Engineer: The target is an anti-sigma factor from Gammaproteobacteria: MLNADMSIAAVAYSSTIGWQSSPSSTVSRKRFHLVGEAESGQVTSLVQYDPGASFPAHPHPGGEEILVLSGVFSDQTGDWPTGSYLLNPEGFTHAPYSKAGCRLLVKLRQYTGAKTIRLSLDSLEATESEGIDCRLLHSNTHEKTVVTKLEAGQAMGRTFEGGCEGFVLAGNVNVNGTVLRQHDWFRFPDGDSVRLLSHGCSVYLKFGAVSRLLSHP

The starting nanobody, numbered sequentially along its chain, is: QVKLEESGGGSVQAGGSLRLSCAASGHTDSIYAMGWFRQVPGKEREGVARIDTDDGDTWYADSVRDRFTISQDNAKNTVYLQMNSLKLEDTAIYYCTLYLGLDVLGKGGDIVWGQGTQVTVSS

Co-folded model of the target and the binder:
Amino acid sequence: MLNADMSIAAVAYSSTIGWQSSPSSTVSRKRFHLVGEAESGQVTSLVQYDPGASFPAHPHPGGEEILVLSGVFSDQTGDWPTGSYLLNPEGFTHAPYSKAGCRLLVKLRQYTGAKTIRLSLDSLEATESEGIDCRLLHSNTHEKTVVTKLEAGQAMGRTFEGGCEGFVLAGNVNVNGTVLRQHDWFRFPDGDSVRLLSHGCSVYLKFGAVSRLLSHP
Amino acid sequence: QVKLEESGGGSVQAGGSLRLSCAASGHTDSIYAMGWFRQVPGKEREGVARIDTDDGDTWYADSVRDRFTISQDNAKNTVYLQMNSLKLEDTAIYYCTLYLGLDVLGKGGDIVWGQGTQVTVSS
């Protein structure tokens, strides 16, 4: 169990987390949260494929969400370079690999829907919401996932129904008084006030999902 | 844009040592790792070593572990590969690589490859 109580605010600094081996010796992980067992639980992680790494064919009960942070991620659906966003539906099966290596943000067992998404951040058009640049990755009736760009000095803040989860893609941002940088993670429960003050950043944000996650107080 | 300057290749007898150097310049804010691949003519490129610029964590291919050491000078965006106890099978073209991540504009970067440096090990 790691940051398993969804009623408690959590922050993780990726530079202070050690890489842990997966069942494949060529794939490693830094976990931000885990509810359940290491290989079958609800989890959010950085995942690193060494050059030439592969993982055996396997299904994804509870779905899989991937954002390619660097390198190239590959499976039977194609080669997915940096900036690719993949949402794999309940039960999706693949045997992923990476010739050059890659680093991913991965969420497992947090999506039971049937949609498949494949997109590139570079192909999305920004929309402004309250003066803030947002690019929509996924939405449904209860959750919304975006990548937002905040100029230095820009702020955003509100109380989010269903909570807020974030991951710093680039740059620096002050989140409720804590400075976070590239590949740092945060999560706030339903009802918490979340304030971001940017030093120039790009941030993955997921709204509305936290209250629906498995929680282990 | 990112530019790579590679140096340090050459010829050496088996058992000898060489040190490769790779310096990155230009738009370096999104570099999160640097390293080397190598290629023997007629074969696919293979990873040799990588170092993460954020925490200094290293990875080595099994074939070079304990003989090669990767290190970095963050102030100069430079990475070094110390190659000791060189073997005939280490003969290859060595390519410096940069792993660019997403930048503050949300744009992705490609893996950047150097031009390659010949290393030749002779008996």

Analyst: None of these binders has been made or tested, so every structure and binding effect is a prediction.

Engineer: The first design is Y99N, in CDR3. The binder's Tyr99 hydrogen-bonds to the backbone of target Ala100. What happens?

Analyst: It is predicted to bind much worse, and no reliable pose emerges. Asparagine can form hydrogen bonds, but is probably too short to reach that backbone.

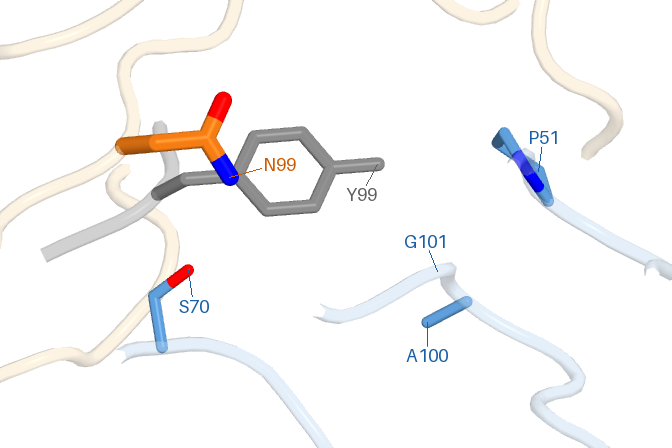
Y99N beside target Pro51, Ser70 and Ala100, with the old side chain gray, the new one orange and target residues blue. Here and below, any dashes link polar atoms that lie close in one sampled model; the text counts only contacts that most of the models share.

Engineer: What about L102D+G109N, both in CDR3? Leu102 rests against target Thr82, Leu121 and Leu169, and Gly109's backbone hydrogen-bonds to that threonine.

Analyst: Predicted binding is far worse, with the placement uncertain. Burying a charge among leucines is usually costly, and asparagine may crowd the loop, but the two effects can't be separated.

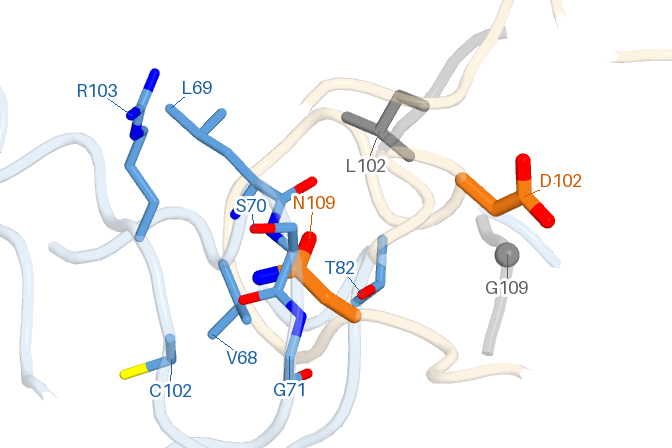
L102D+G109N overlaid on the parent's pose, near target Leu69, Ser70 and Thr82.

Engineer: And D57T+V104P? Asp57 in CDR2 grazes target Trp19, while Val104 in CDR3 sits against target Ala170.

Analyst: This pair is also predicted to bind much worse, without a dependable pose. Proline restricts the backbone and could distort CDR3, though either change might be responsible.

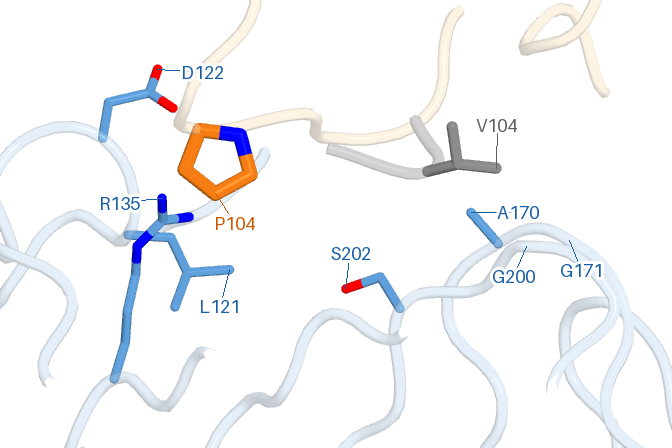
V104P overlaid on the parent's pose, near target Arg135, Ala170 and Ser202.

Engineer: Arg50 in CDR2 forms a salt bridge with the target's own Asp50. How does R50K fare?

Analyst: It is predicted to bind about as well, so the parent sequence stays. Lysine loses the bridge and only brushes target Gln48 and Pro51. Meanwhile, binder Tyr32 gives up its hydrogen bond to target Ser70, bonds to His183, and packs against both that histidine and Gln182. Those gains may offset the losses.

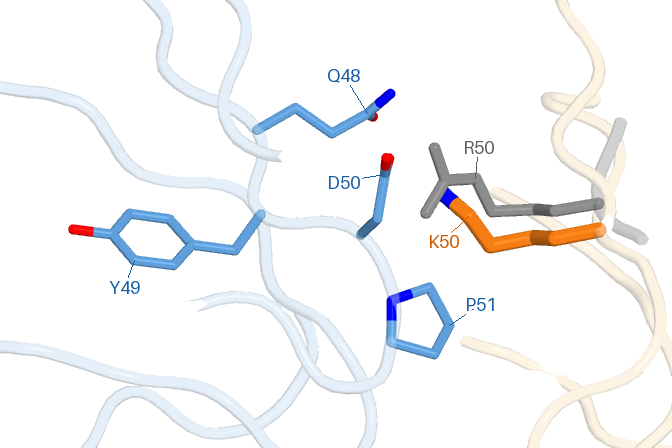
R50K beside target Gln48, Asp50 and Pro51.

Engineer: Take L100S+G109A in CDR3. Leu100 lightly touches target Leu69, Ser70 and Thr82, and Gly109 has its backbone bond to Thr82.

Analyst: The design is predicted to bind worse, and its pose is unclear. Leu100 might support the loop's shape, or position 109 might lack room for a methyl group.

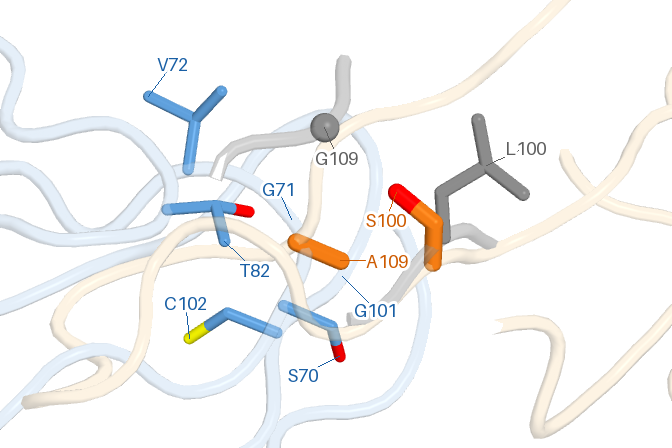
L100S+G109A overlaid on the parent's pose, near target Ser70, Gly71 and Thr82.

Engineer: Asp55 in CDR2 makes only faint contact with target Trp19 and Lys30. What does D55S do?

Analyst: It is predicted to bind worse, with no trustworthy pose. Such faint contacts explain little, though the negative charge may attract Lys30 from a distance.

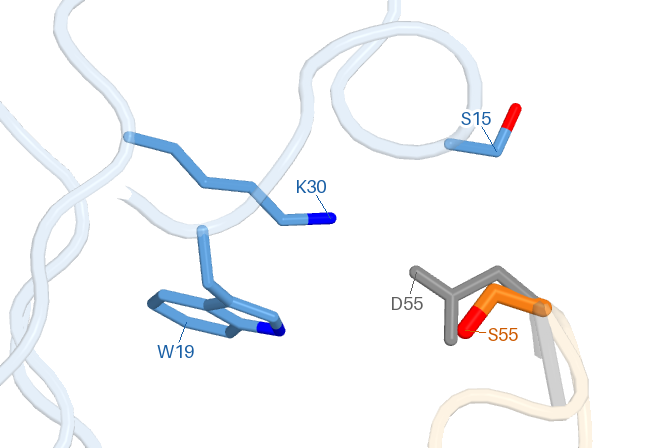
D55S beside target Ser15, Trp19 and Lys30.

Engineer: How about Y99W+L105F? Tyr99 bonds to the backbone of target Ala100, and Leu105, also in CDR3, skims target Arg135 and Lys149.

Analyst: Binding is predicted to be worse, and the arrangement is unresolved. Tryptophan, like asparagine, cannot reproduce tyrosine's hydroxyl at the tip of a ring. That may matter, but the phenylalanine could also contribute.

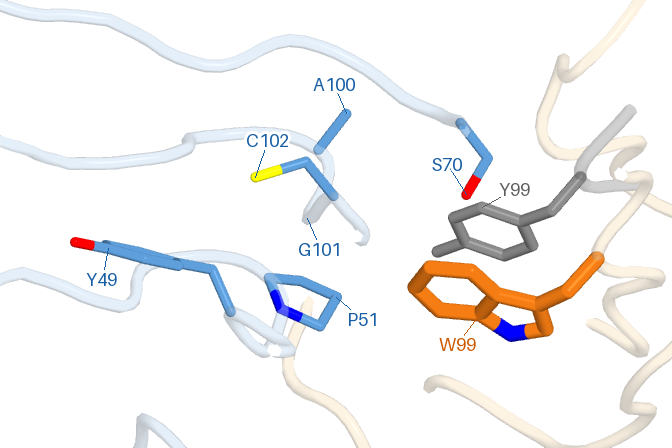
Y99W beside target Pro51, Ser70 and Ala100.

Engineer: Asp52 in CDR2 has a salt bridge to target Arg103. What comes of D52S?

Analyst: This one is predicted to bind better and becomes the parent sequence. Serine makes little contact with target Gln48 and Arg103, but binder Asp55 now hydrogen-bonds to target Trp19, and binder Asp57 to Gln48. Binder Val104 also reaches target Cys201. The smaller residue may let CDR2 settle differently, and in this design the binder's Asp54 pairs with Arg103.

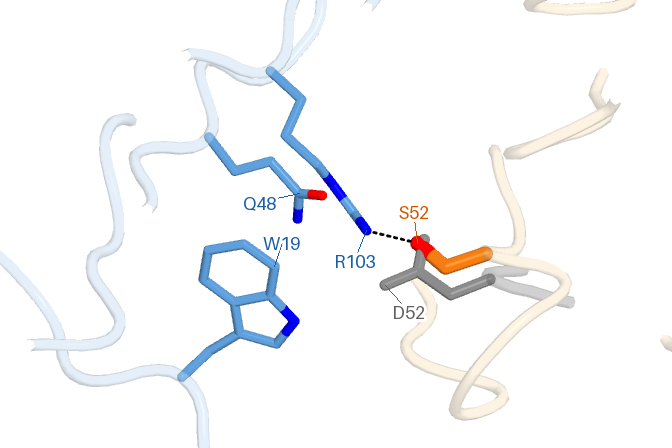
D52S beside target Trp19, Gln48 and Arg103.

Engineer: On that parent, what about G109R, at the glycine whose backbone bonds to target Thr82?

Analyst: It is predicted to bind far worse and has no convincing pose. Every replacement of Gly109 so far accompanies a drop, and this one acts alone. The loop probably needs glycine's small size or backbone freedom.

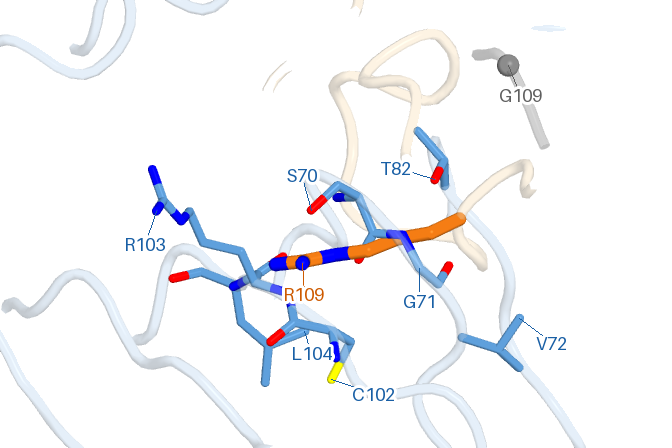
G109R overlaid on the parent's pose, near target Ser70, Thr82 and Arg103.

Engineer: Consider R50Y+D54W in CDR2. Arg50 now lies against target Gln48, bonds to the backbone of Tyr49 and pairs with Asp50. Binder Asp54 has the salt bridge to target Arg103.

Analyst: Together they are predicted to bind much worse, with no settled placement. Bulky neutral rings replace both charged partners, which plausibly spoils the fit to this polar patch.

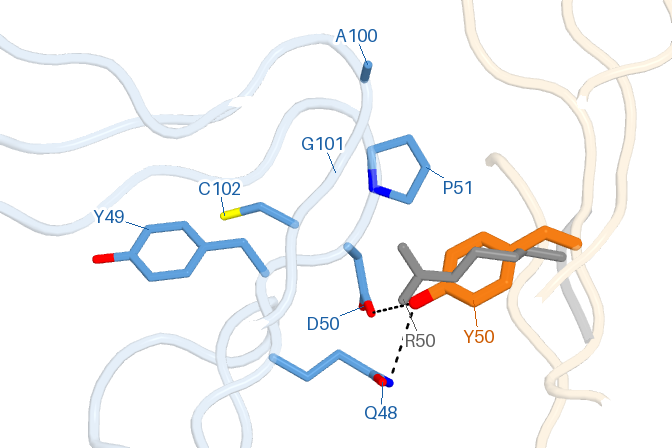
R50Y beside target Gln48, Tyr49 and Asp50.

Engineer: Gly106 in CDR3 sits at the edge of target Leu121, Asp122 and Ser202. What does G106L give?

Analyst: The prediction is far worse binding, and the pose is in doubt. Despite the nearby leucine, a large side chain may not fit, or the turn may depend on glycine.

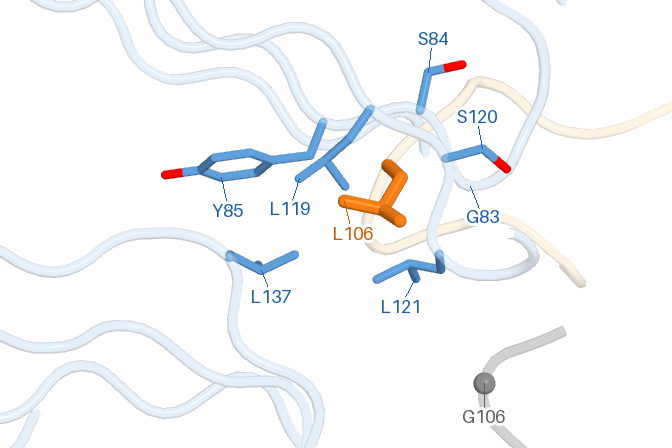
G106L overlaid on the parent's pose, near target Gly83, Tyr85 and Leu121.

Engineer: And R50Y alone, replacing the arginine that contacts target Gln48, Tyr49 and Asp50?

Analyst: It is predicted to bind much worse even without D54W, again with no reliable pose. Lysine was tolerated on the earlier parent without the salt bridge, so the likelier problem is the rigid ring or the loss of positive charge.

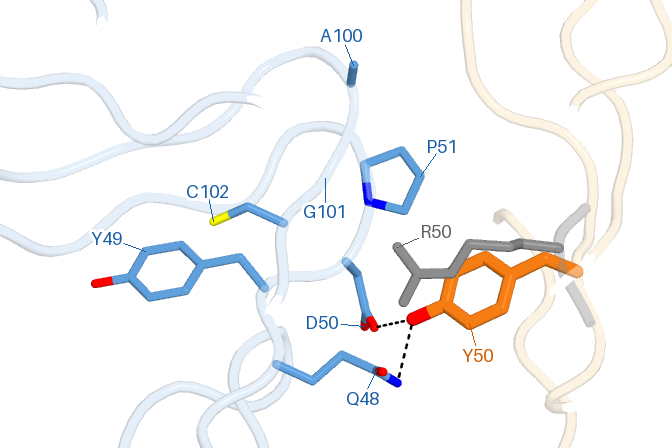
R50Y alone beside target Gln48, Asp50 and Pro51.

Engineer: Ile111 in CDR3 lies against target Gly71. How does I111P do?

Analyst: Predicted binding is much worse, and the complex is poorly defined. Proline removes a backbone NH and may bend the base of the loop, as well as changing the packing.

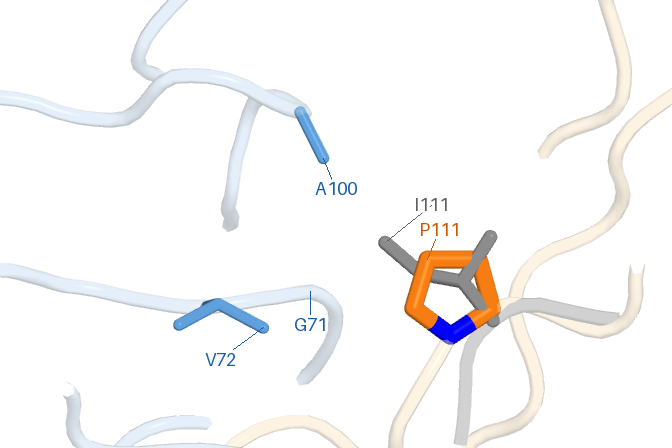
I111P overlaid on the parent's pose, near target Gly71, Val72 and Ala100.

Engineer: What about L102I? Leu102 packs against target Thr82, Leu121 and Leu169.

Analyst: It is predicted to bind better, and is carried forward. Isoleucine keeps target Leu121 and Leu169, and trades Thr82 for Leu67, Leu69 and Gly83. Branching closer to the backbone seems to fit this greasy pocket more fully. The same greasiness would disfavor the earlier aspartate.

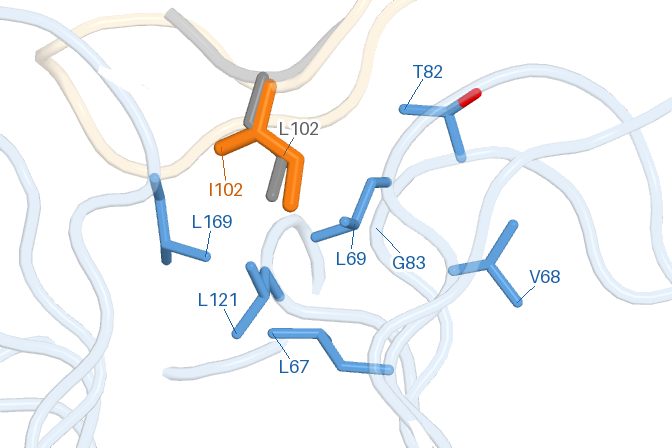
L102I among target Leu67, Leu69, Leu121 and Leu169.

Engineer: Then Y32F+D57T? Tyr32 in CDR1 rests on target Ser70 and His183. Asp57 lies against target Trp19 and hydrogen-bonds to Gln48.

Analyst: The pair is predicted to bind better, and both changes join the parent sequence. Phe32 keeps those contacts and adds target Arg103, while Thr57 stays on Trp19 without the Gln48 bond. Binder Gly106 gains a backbone bond to target Arg135, and binder Ser52 loses a bond the parent makes to Arg103. Less polar side chains may suit these spots, but neither change earns the credit alone. Threonine's tolerance here does suggest that proline was the trouble in D57T+V104P.

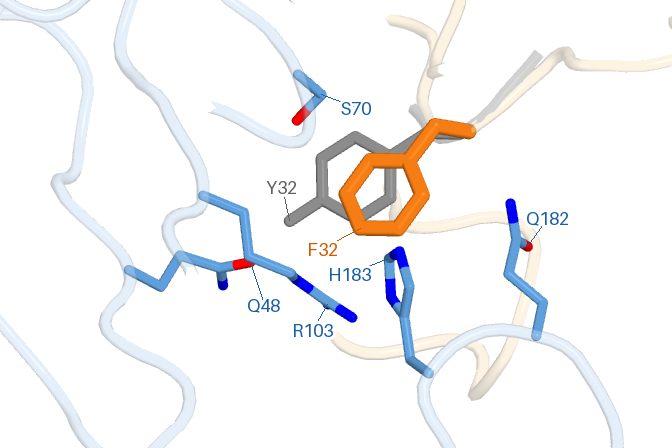
Y32F beside target Ser70, Arg103 and His183.

Engineer: And F32L+S52D? Phe32 touches target Ser70, Arg103 and His183, while Ser52 only grazes Gln48 and Arg103.

Analyst: This is predicted to bind better and becomes the parent sequence. Leu32 keeps Ser70 and His183 but leaves Arg103. The restored Asp52 forms a salt bridge with that arginine and a hydrogen bond to Gln48, and binder Arg50 gains packing against Gln48. Removing Asp52 helped earlier, so its value may depend on its surroundings, now including Leu32 and Thr57. The leucine could also account for the gain.

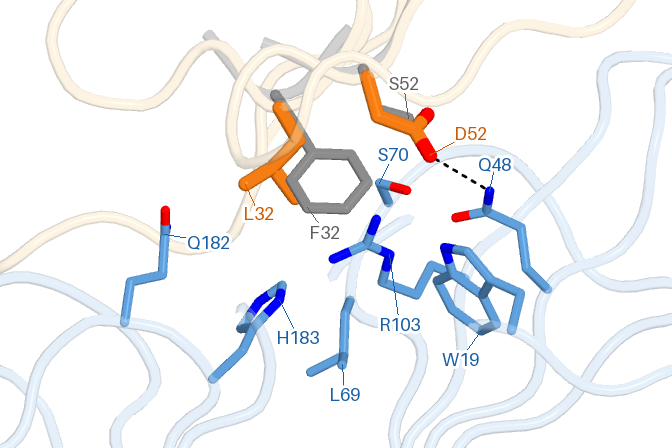
F32L+S52D near target Gln48, Ser70, Arg103 and His183.

Engineer: Which design is best overall?

Analyst: That last one, which amounts to Y32L+D57T+L102I. It is predicted to bind far better than the start, with a confidently modelled interface: QVKLEESGGGSVQAGGSLRLSCAASGHTDSILAMGWFRQVPGKEREGVARIDTDDGTTWYADSVRDRFTISQDNAKNTVYLQMNSLKLEDTAIYYCTLYLGIDVLGKGGDIVWGQGTQVTVSS

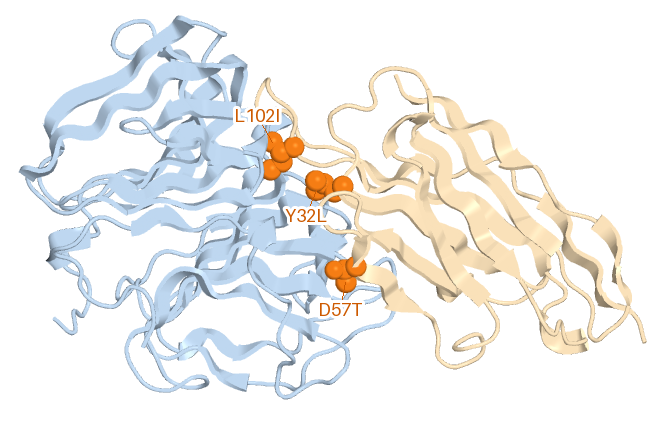
The final complex, with the target pale blue, the binder pale orange and side chains that differ from the start as orange spheres.

Engineer: So what does this target want from a binder?

Analyst: The predictions favor a branched hydrophobic residue at binder position 102, with isoleucine the best tried for the target's leucine-rich pocket. Around it, they favor keeping Tyr99 for the backbone of target Ala100, Val104 against Ala170 and Cys201, Ile111 against Gly71, and glycines at 106 and 109.

CDR2 supplies complementary charge. Binder Arg50 meets target Asp50, binder Asp52 and Asp54 meet Arg103, and binder Asp55 meets Lys30, although the benefit of Asp52 appears to depend on context. Binder Trp59 and framework Phe37, both unvaried, cover target Pro51. The best design also puts a nonpolar leucine at 32 against target Ser70 and His183, and threonine at 57 against Trp19.

The predictions argue against tyrosine at 50, shortening Tyr99, losing the charge at 55, large side chains on those CDR3 glycines, and proline at 111. Proline at 104 and a charge at 102 also look unfavorable, though each appears only alongside another change.